Mutational analysis of a nanobody against UPF0235 protein HZA04_10305

The starting design was a 120-residue nanobody modelled against UPF0235 protein HZA04_10305 from a Nitrospinota bacterium. All complexes were computed, and the binding outcomes drawn from them are predictions rather than measurements. Residues are numbered sequentially along each chain, not by an antibody scheme.

Target sequence: MKNWIKPVAGGAVLTCRVVPSASRSEIAGFTEEAVRIRIAAPPVDGKANAELERFLAKFLKVPKSAVAVVKGESGKLKKVMVAGIGPEELAKRLEEAK

Starting nanobody: QVQLQESGGGLVQAGGSLRLSCAASGSNYRFNVMGWYRQAPGKQRELVAHSTRAGKPHYADSVKGRFTISRDNAKNTVYLQMNSLKPEDTAVYYCNALYIADDDSATMYWGQGTQVTVSS

Structure prediction before any mutation:
Amino acid sequence: MKNWIKPVAGGAVLTCRVVPSASRSEIAGFTEEAVRIRIAAPPVDGKANAELERFLAKFLKVPKSAVAVVKGESGKLKKVMVAGIGPEELAKRLEEAK
Amino acid sequence: QVQLQESGGGLVQAGGSLRLSCAASGSNYRFNVMGWYRQAPGKQRELVAHSTRAGKPHYADSVKGRFTISRDNAKNTVYLQMNSLKPEDTAVYYCNALYIADDDSATMYWGQGTQVTVSS
Repeated sequence: MKNWIKPVAGGAVLTCRVVPSASRSEIAGFTEEAVRIRIAAPPVDGKANAELERFLAKFLKVPKSAVAVVKGESGKLKKVMVAGIGPEELAKRLEEAK
Repeated sequence: QVQLQESGGGLVQAGGSLRLSCAASGSNYRFNVMGWYRQAPGKQRELVAHSTRAGKPHYADSVKGRFTISRDNAKNTVYLQMNSLKPEDTAVYYCNALYIADDDSATMYWGQGTQVTVSS
């Protein structure tokens, strides 16, 4: 059971645990509750959120507009909406980073 | 029961403008995202724009610079100002809204759609 991905009509919502101020942005692991992601941006002025959106869009090969931080904007545990990919394909792409 | 109702569609000449509105009723939910998708005949439904509750907009490349999304959280209403319309903008436009509950369950609600037709 993977709690870090929730299906919605038209896409999925990810739970991401973000570690900011990293040297590079990367998938750092998985728990049942979150995808752990290192982010090469400081946690200020929305910079970490913007880099998270950019990184995930590039990693998942979807338009930047399809990825949005929708909850937890000021915390390290964030909900991210990804439009246009079903939850099974989304999980497959993320887990291929292992 | 959450219902989303679109309005403001219609027929317009190329180069013209329309303003779409979508009001959510049947709950006092604080929607995390409200936005717009569109579907032309024979095509897949595609994202046009969405706005987070804080008002951060996201736009498809095809509409960036021409369309502006905004929302009024007190009215649970999202707007799409569409300028410099082109025939390829012709589609049924659907409002949607994402609600994430305190238990992290997530639900996407969809409106019935409003037709936008841009003639040359």

The nanobody lay across the target's strands and neighbouring helical residues. In CDR1, Asn32 hydrogen-bonded to the backbone of target Val70, while Val33 rested against Val70 and Met81. In CDR2, His50 and His58 met target Ser65, and Lys56 and His58 engaged Glu53. In CDR3, Leu98 covered target Val13 and Met81, Ile100 lay along Lys71 and Lys79, Asp104 paired with Lys79, and Met108 touched Val8 and Ala9. Framework residues Leu47 and Trp110 reached target Ser65 and Ala9, respectively.

(1) Relative to the starting design, I100W + D104I made the nanobody a much poorer predicted binder. Trp100 added contacts with target Val13 and Val70, but Ile104 gave up the Lys79 salt bridge and merely grazed Lys6. The pose shifted, breaking the hydrogen bonds of the nanobody's His50 and His58. The bulky indole may have displaced the binder, although the two mutations could not be separated.

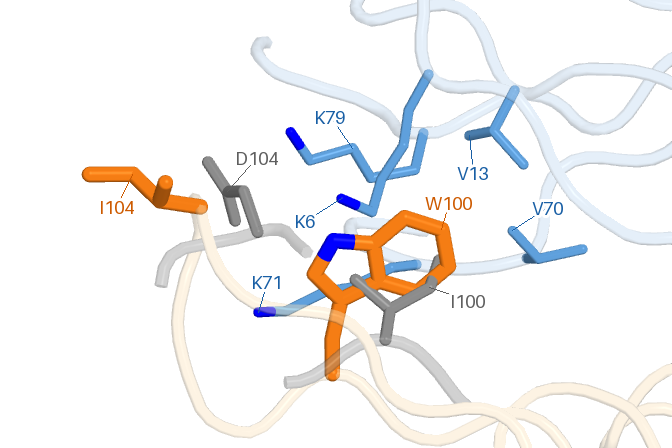
I100W + D104I near target Lys6, Val13, Val70, Lys71 and Lys79, with old side chains gray, new ones orange and target residues blue. In every panel, a dashed line is a polar contact in that particular model; the description keeps to bonds found in a majority of the models.

(2) In comparison to the current lead, still the starting design, the binder carrying I100Q showed a large loss of predicted affinity. Gln100 stayed against target Lys71 and Lys79 and gained a backbone hydrogen bond to Lys71, which also formed a salt bridge with the nanobody's Asp102. These additions evidently did not compensate, perhaps because isoleucine better suited the hydrocarbon stems of the two lysines.

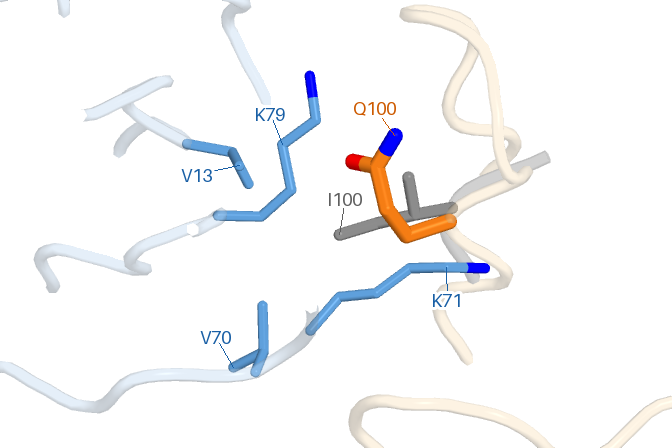
I100Q beside target Val13, Val70, Lys71 and Lys79.

(3) Modelled engagement of the target by the L98G variant waned sharply, and the binder could not be placed reliably. Leu98 had covered target Val13 and Met81. Glycine presumably left this hydrophobic patch unfilled and may also have loosened the base of CDR3.

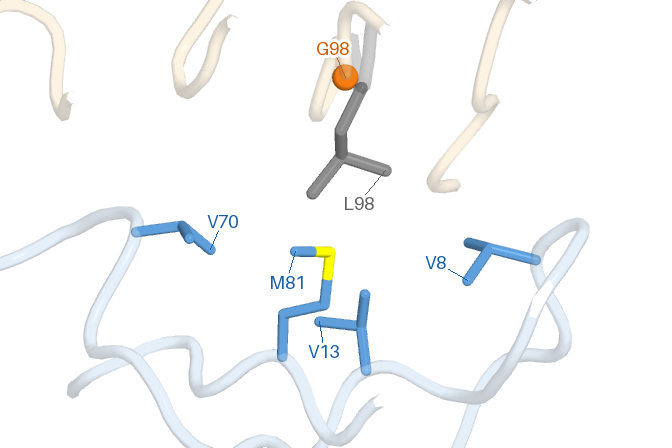
L98G with target Val8, Val13, Val70 and Met81.

(4) Per the model, binding after N32M moved steeply downward from the current lead. Asn32 had hydrogen-bonded to the strand backbone at target Val70, which methionine's side chain cannot do in the same way. With no dependable structure for the variant, however, the loss could not be assigned to that bond.

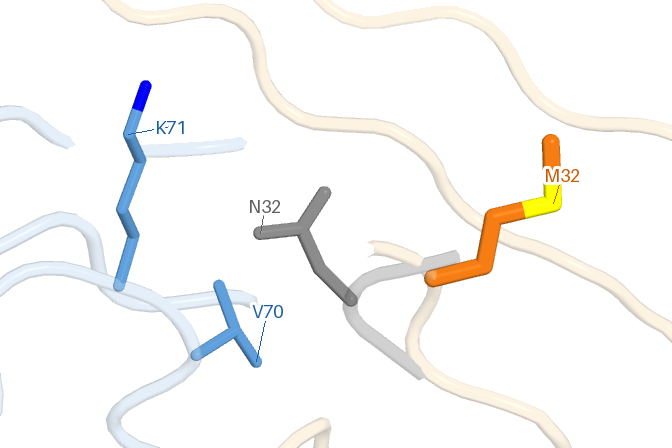
N32M near target Val70 and Lys71, with the variant laid onto the earlier design's pose.

(5) The K56R variant was set against the current lead, and its predicted binding was found to be essentially indistinguishable. Arg56 preserved the salt bridge with target Glu53 and added a hydrogen bond to the backbone of Val69. Either long, positively charged side chain appeared to serve here, and Lys56 was retained.

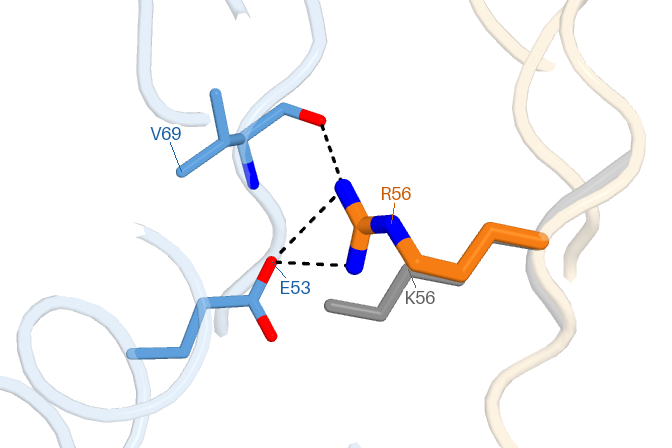
K56R beside target Glu53 and Val69.

(6) With L98F + I100M introduced, the predicted affinity of the binder for the target fell markedly. No trustworthy pose emerged to show what became of the contacts of Leu98 with target Val13 and Met81, or of Ile100 with Lys71 and Lys79. Both replacements were hydrophobic, suggesting that shape also mattered at one or both positions.

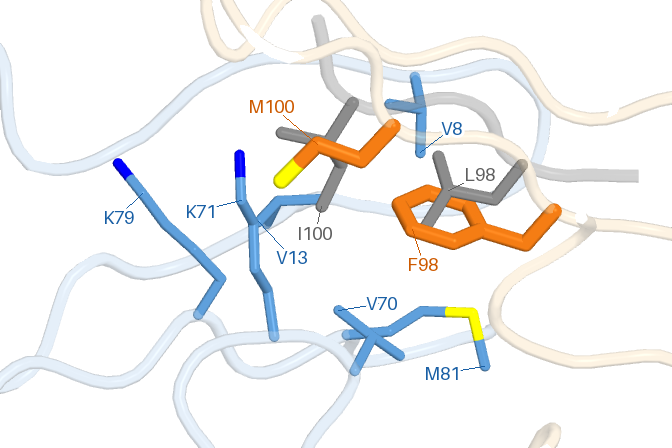
L98F + I100M with target Val8, Val13, Val70, Lys71, Lys79 and Met81.

(7) Relative to the current lead, Y59F + I100T yielded a far weaker predicted binder, whose placement was uncertain. Tyr59, in CDR2, had only brushed target Ser65, whereas Ile100 had lain against two lysines. The smaller, more polar threonine was therefore the likelier cause, but this round alone could not establish that.

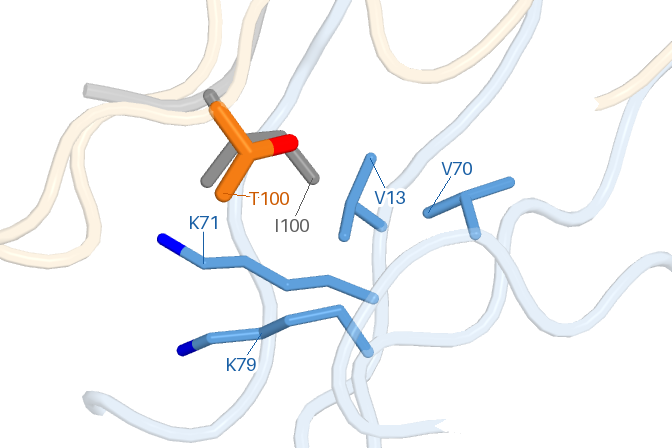
I100T, from the double mutant, with target Val13, Val70, Lys71 and Lys79.

(8) The binder carrying H58V showed a substantial loss of computed affinity. His58 had hydrogen-bonded to target Glu53 and touched Ser65 and Ala68, whereas Val58 reached only Ser65. The nanobody's His50 also lost its bond to the Ser65 backbone, and Met108 left Ala9. Short, branched valine apparently supplied too little to replace these interactions.

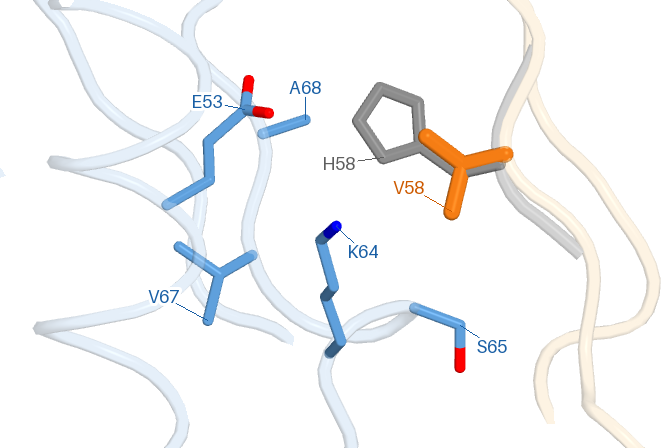
H58V among target Glu53, Lys64, Ser65, Val67 and Ala68.

(9) Predicted engagement by the N32I variant persisted about unchanged, and the mutation was not kept. Ile32 exchanged the backbone hydrogen bond for nonpolar contact with target Val70. The pose shifted, so that the nanobody's Val33 and Leu47 lost their contacts while framework Tyr37 bonded to the backbone of target Ala9 and Gly10. The Asn32 bond thus seemed dispensable when other contacts replaced it.

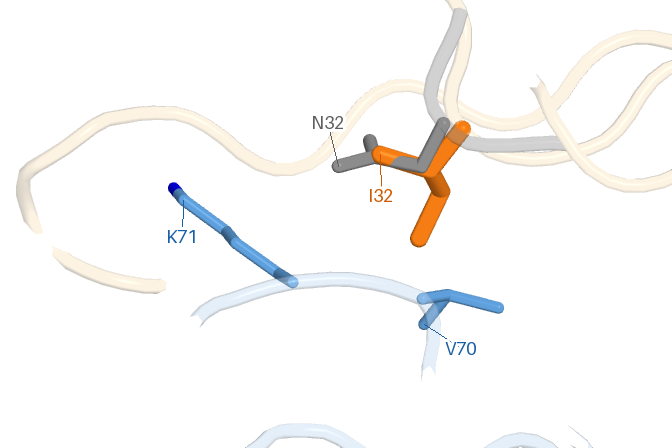
N32I beside target Val70 and Lys71.

(10) Per the model, binding after I100T alone moved far downward. Thr100 lost target Lys79 and scarcely reached Lys71, although the nanobody's Leu98 gained contact with Val70. This mutation could therefore have accounted for round 7 by itself. Threonine shares isoleucine's branching, so the missing length and hydrophobic surface were probably responsible.

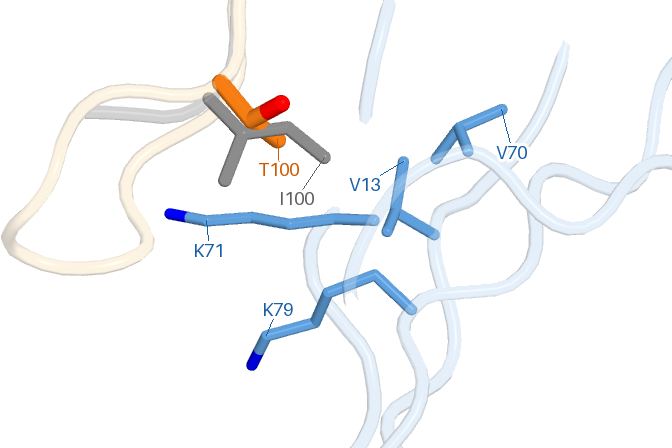
I100T with target Val13, Val70, Lys71 and Lys79.

(11) Set against the current lead, the N32Q + H58L variant proved superior in predicted binding and replaced it. Gln32 rested on target Val70 without the former hydrogen bond, and Leu58 kept Ser65 but relinquished Glu53 and Ala68. The binder resettled, with Tyr37 touching target Ala9 and bonding to its backbone, and Lys56 bonding to that of Val67. Its Val33 lost target Met81, while Leu47 and His50 lost their interactions with Ser65. The new seating may have underlain the gain, but neither mutation was tested alone.

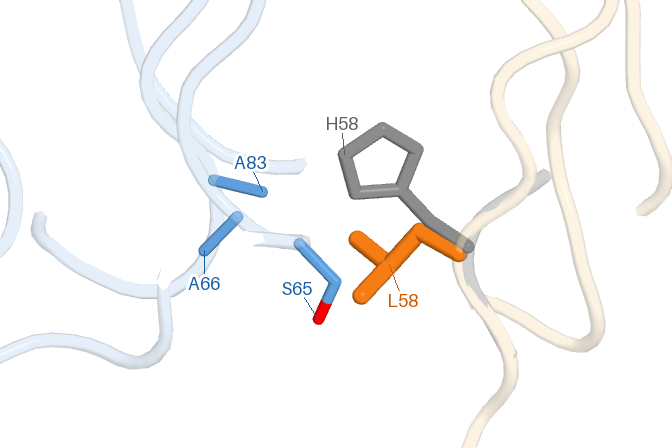
H58L near target Ser65, Ala66 and Ala83, with the old binder laid onto the new pose.

(12) With L98Y introduced into this new lead, predicted affinity fell steeply. Leu98 now only skimmed target Val8, Val13 and Met81, and Tyr98 pressed more closely against all three. The nanobody's Val33 regained Met81, but Ile100 lost Val13. The contacts did not readily explain so large a drop, though the ring may have crowded a site suited to leucine.

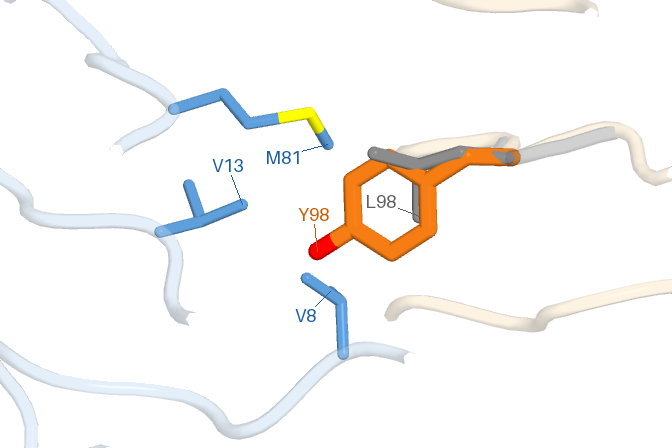
L98Y against target Val8, Val13 and Met81.

(13) Relative to the current lead, K56W made the nanobody a considerably poorer predicted binder. Lys56 had paired with target Glu53, touched Ser65 and bonded to the backbone of Lys64 and Val67. Trp56 made only glancing contacts nearby. Given the earlier tolerance of arginine, this site appeared to require a flexible, positively charged hydrogen-bond donor.

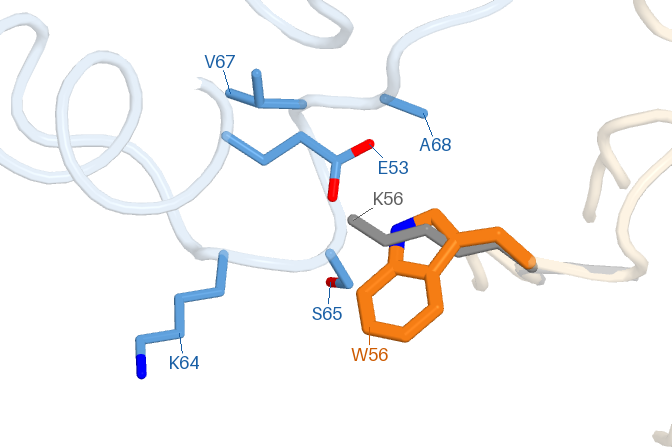
K56W among target Glu53, Lys64, Ser65, Val67 and Ala68.

(14) The binder carrying D102V showed a large loss of predicted affinity. In the current lead, Asp102 of CDR3 formed a salt bridge with target Lys71. Val102 hardly reached that lysine, and the nanobody's Ile100 lost contact with Val13. The charge pair probably both attracted the target and helped position the loop.

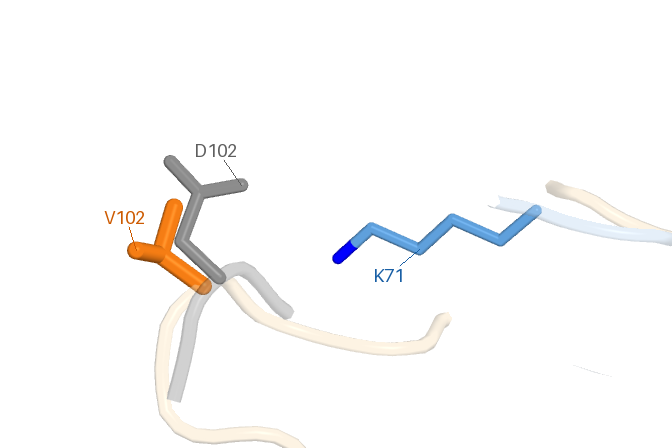
D102V beside target Lys71.

(15) Modelled engagement by the D104G variant intensified, and it became the current lead. Gly104 surrendered the salt bridge and close contact with target Lys79, only skimming that residue and Lys6. The nanobody's Ala101 also lost a backbone hydrogen bond to Lys71. The contacts did not explain the gain. Glycine may have relieved strain in CDR3 or avoided the cost of desolvating an aspartate.

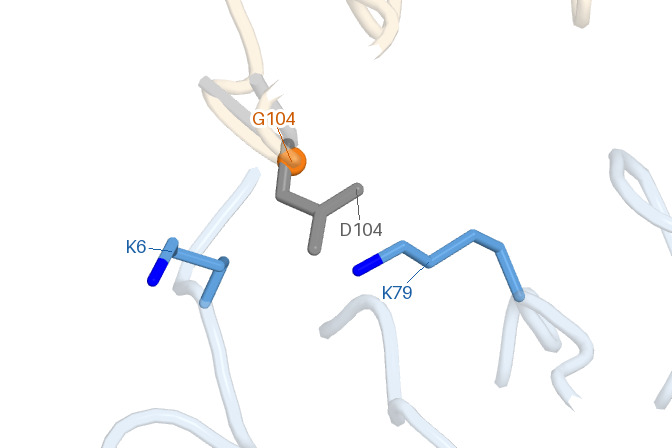
D104G near target Lys6 and Lys79.

(16) Per the model, binding after P57T moved neither appreciably up nor down. Proline and threonine at this CDR2 position were both marginal to target Ser65, although neighbouring Lys56 gained contact with target Ala68. The side chain seemed to contribute little, and Pro57 was retained.

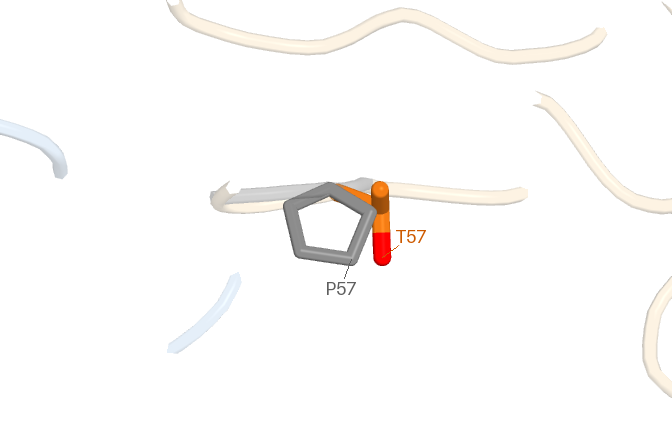
P57T, with no target residue close enough to be drawn.

(17) The M108D variant was set against the current lead, found superior in predicted binding, and adopted. Asp108 kept methionine's contacts with target Val8 and Ala9 and added a hydrogen bond to the Ala9 backbone. The nanobody's Tyr37 gained contact with Gly10, and Leu98 with Val8. A short polar residue plausibly suited the accessible backbone of this target loop and let the surfaces approach more closely.

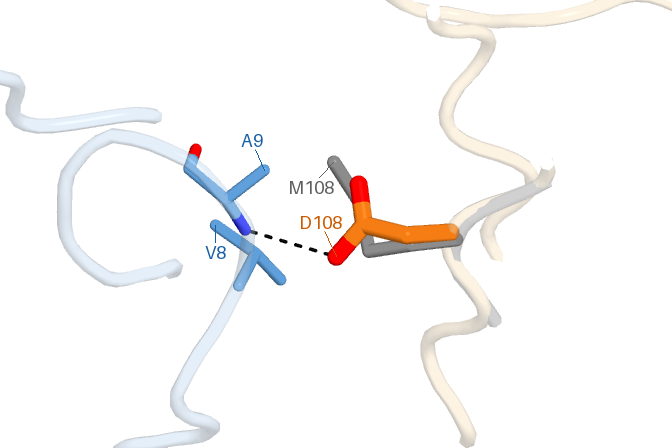
M108D beside target Val8 and Ala9.

The best design overall carried N32Q + H58L + D104G + M108D. It had a confidently modelled interface and was predicted to bind far better than the starting nanobody.

Final nanobody: QVQLQESGGGLVQAGGSLRLSCAASGSNYRFQVMGWYRQAPGKQRELVAHSTRAGKPLYADSVKGRFTISRDNAKNTVYLQMNSLKPEDTAVYYCNALYIADDGSATDYWGQGTQVTVSS

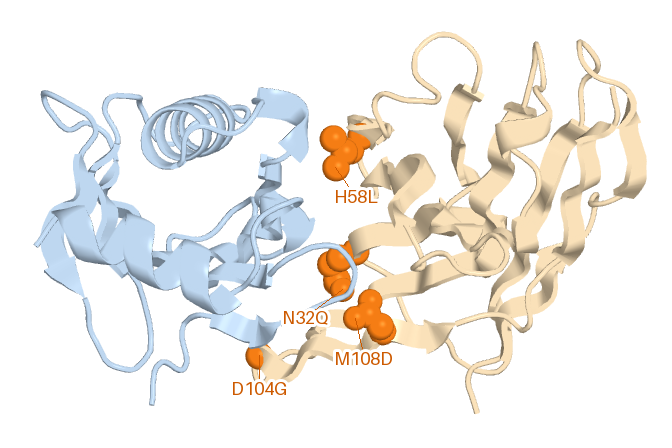
The whole final complex, with the target pale blue, the binder pale orange and side chains that differ from the start as orange spheres.

Taken together, the predictions favored medium-sized aliphatic residues over the target's strands: Leu98 near Val8, Val13 and Met81, and Ile100 along Val13, Lys71 and Lys79. They also favored two charge pairs, with lysine or arginine at binder position 56 facing Glu53, and aspartate at 102 facing Lys71. The target's Val8 to Gly10 loop was best met by Tyr37 and Asp108, which bonded to its backbone, with Trp110 alongside. Gln32 on target Val70 and Leu58 on Ser65 and Ala66 were supported only as a pair, while position 104 did better with glycine than with a salt bridge to Lys79.

The predictions disfavored glycine or aromatic rings at 98, every tested replacement of Ile100, and hydrophobic residues in place of the charges at 56 and 102. Methionine at 32 and valine at 58 also fared poorly in the starting design. Added contacts alone were an unreliable guide to predicted affinity, and side-chain shape and charge at these few positions appeared to matter more.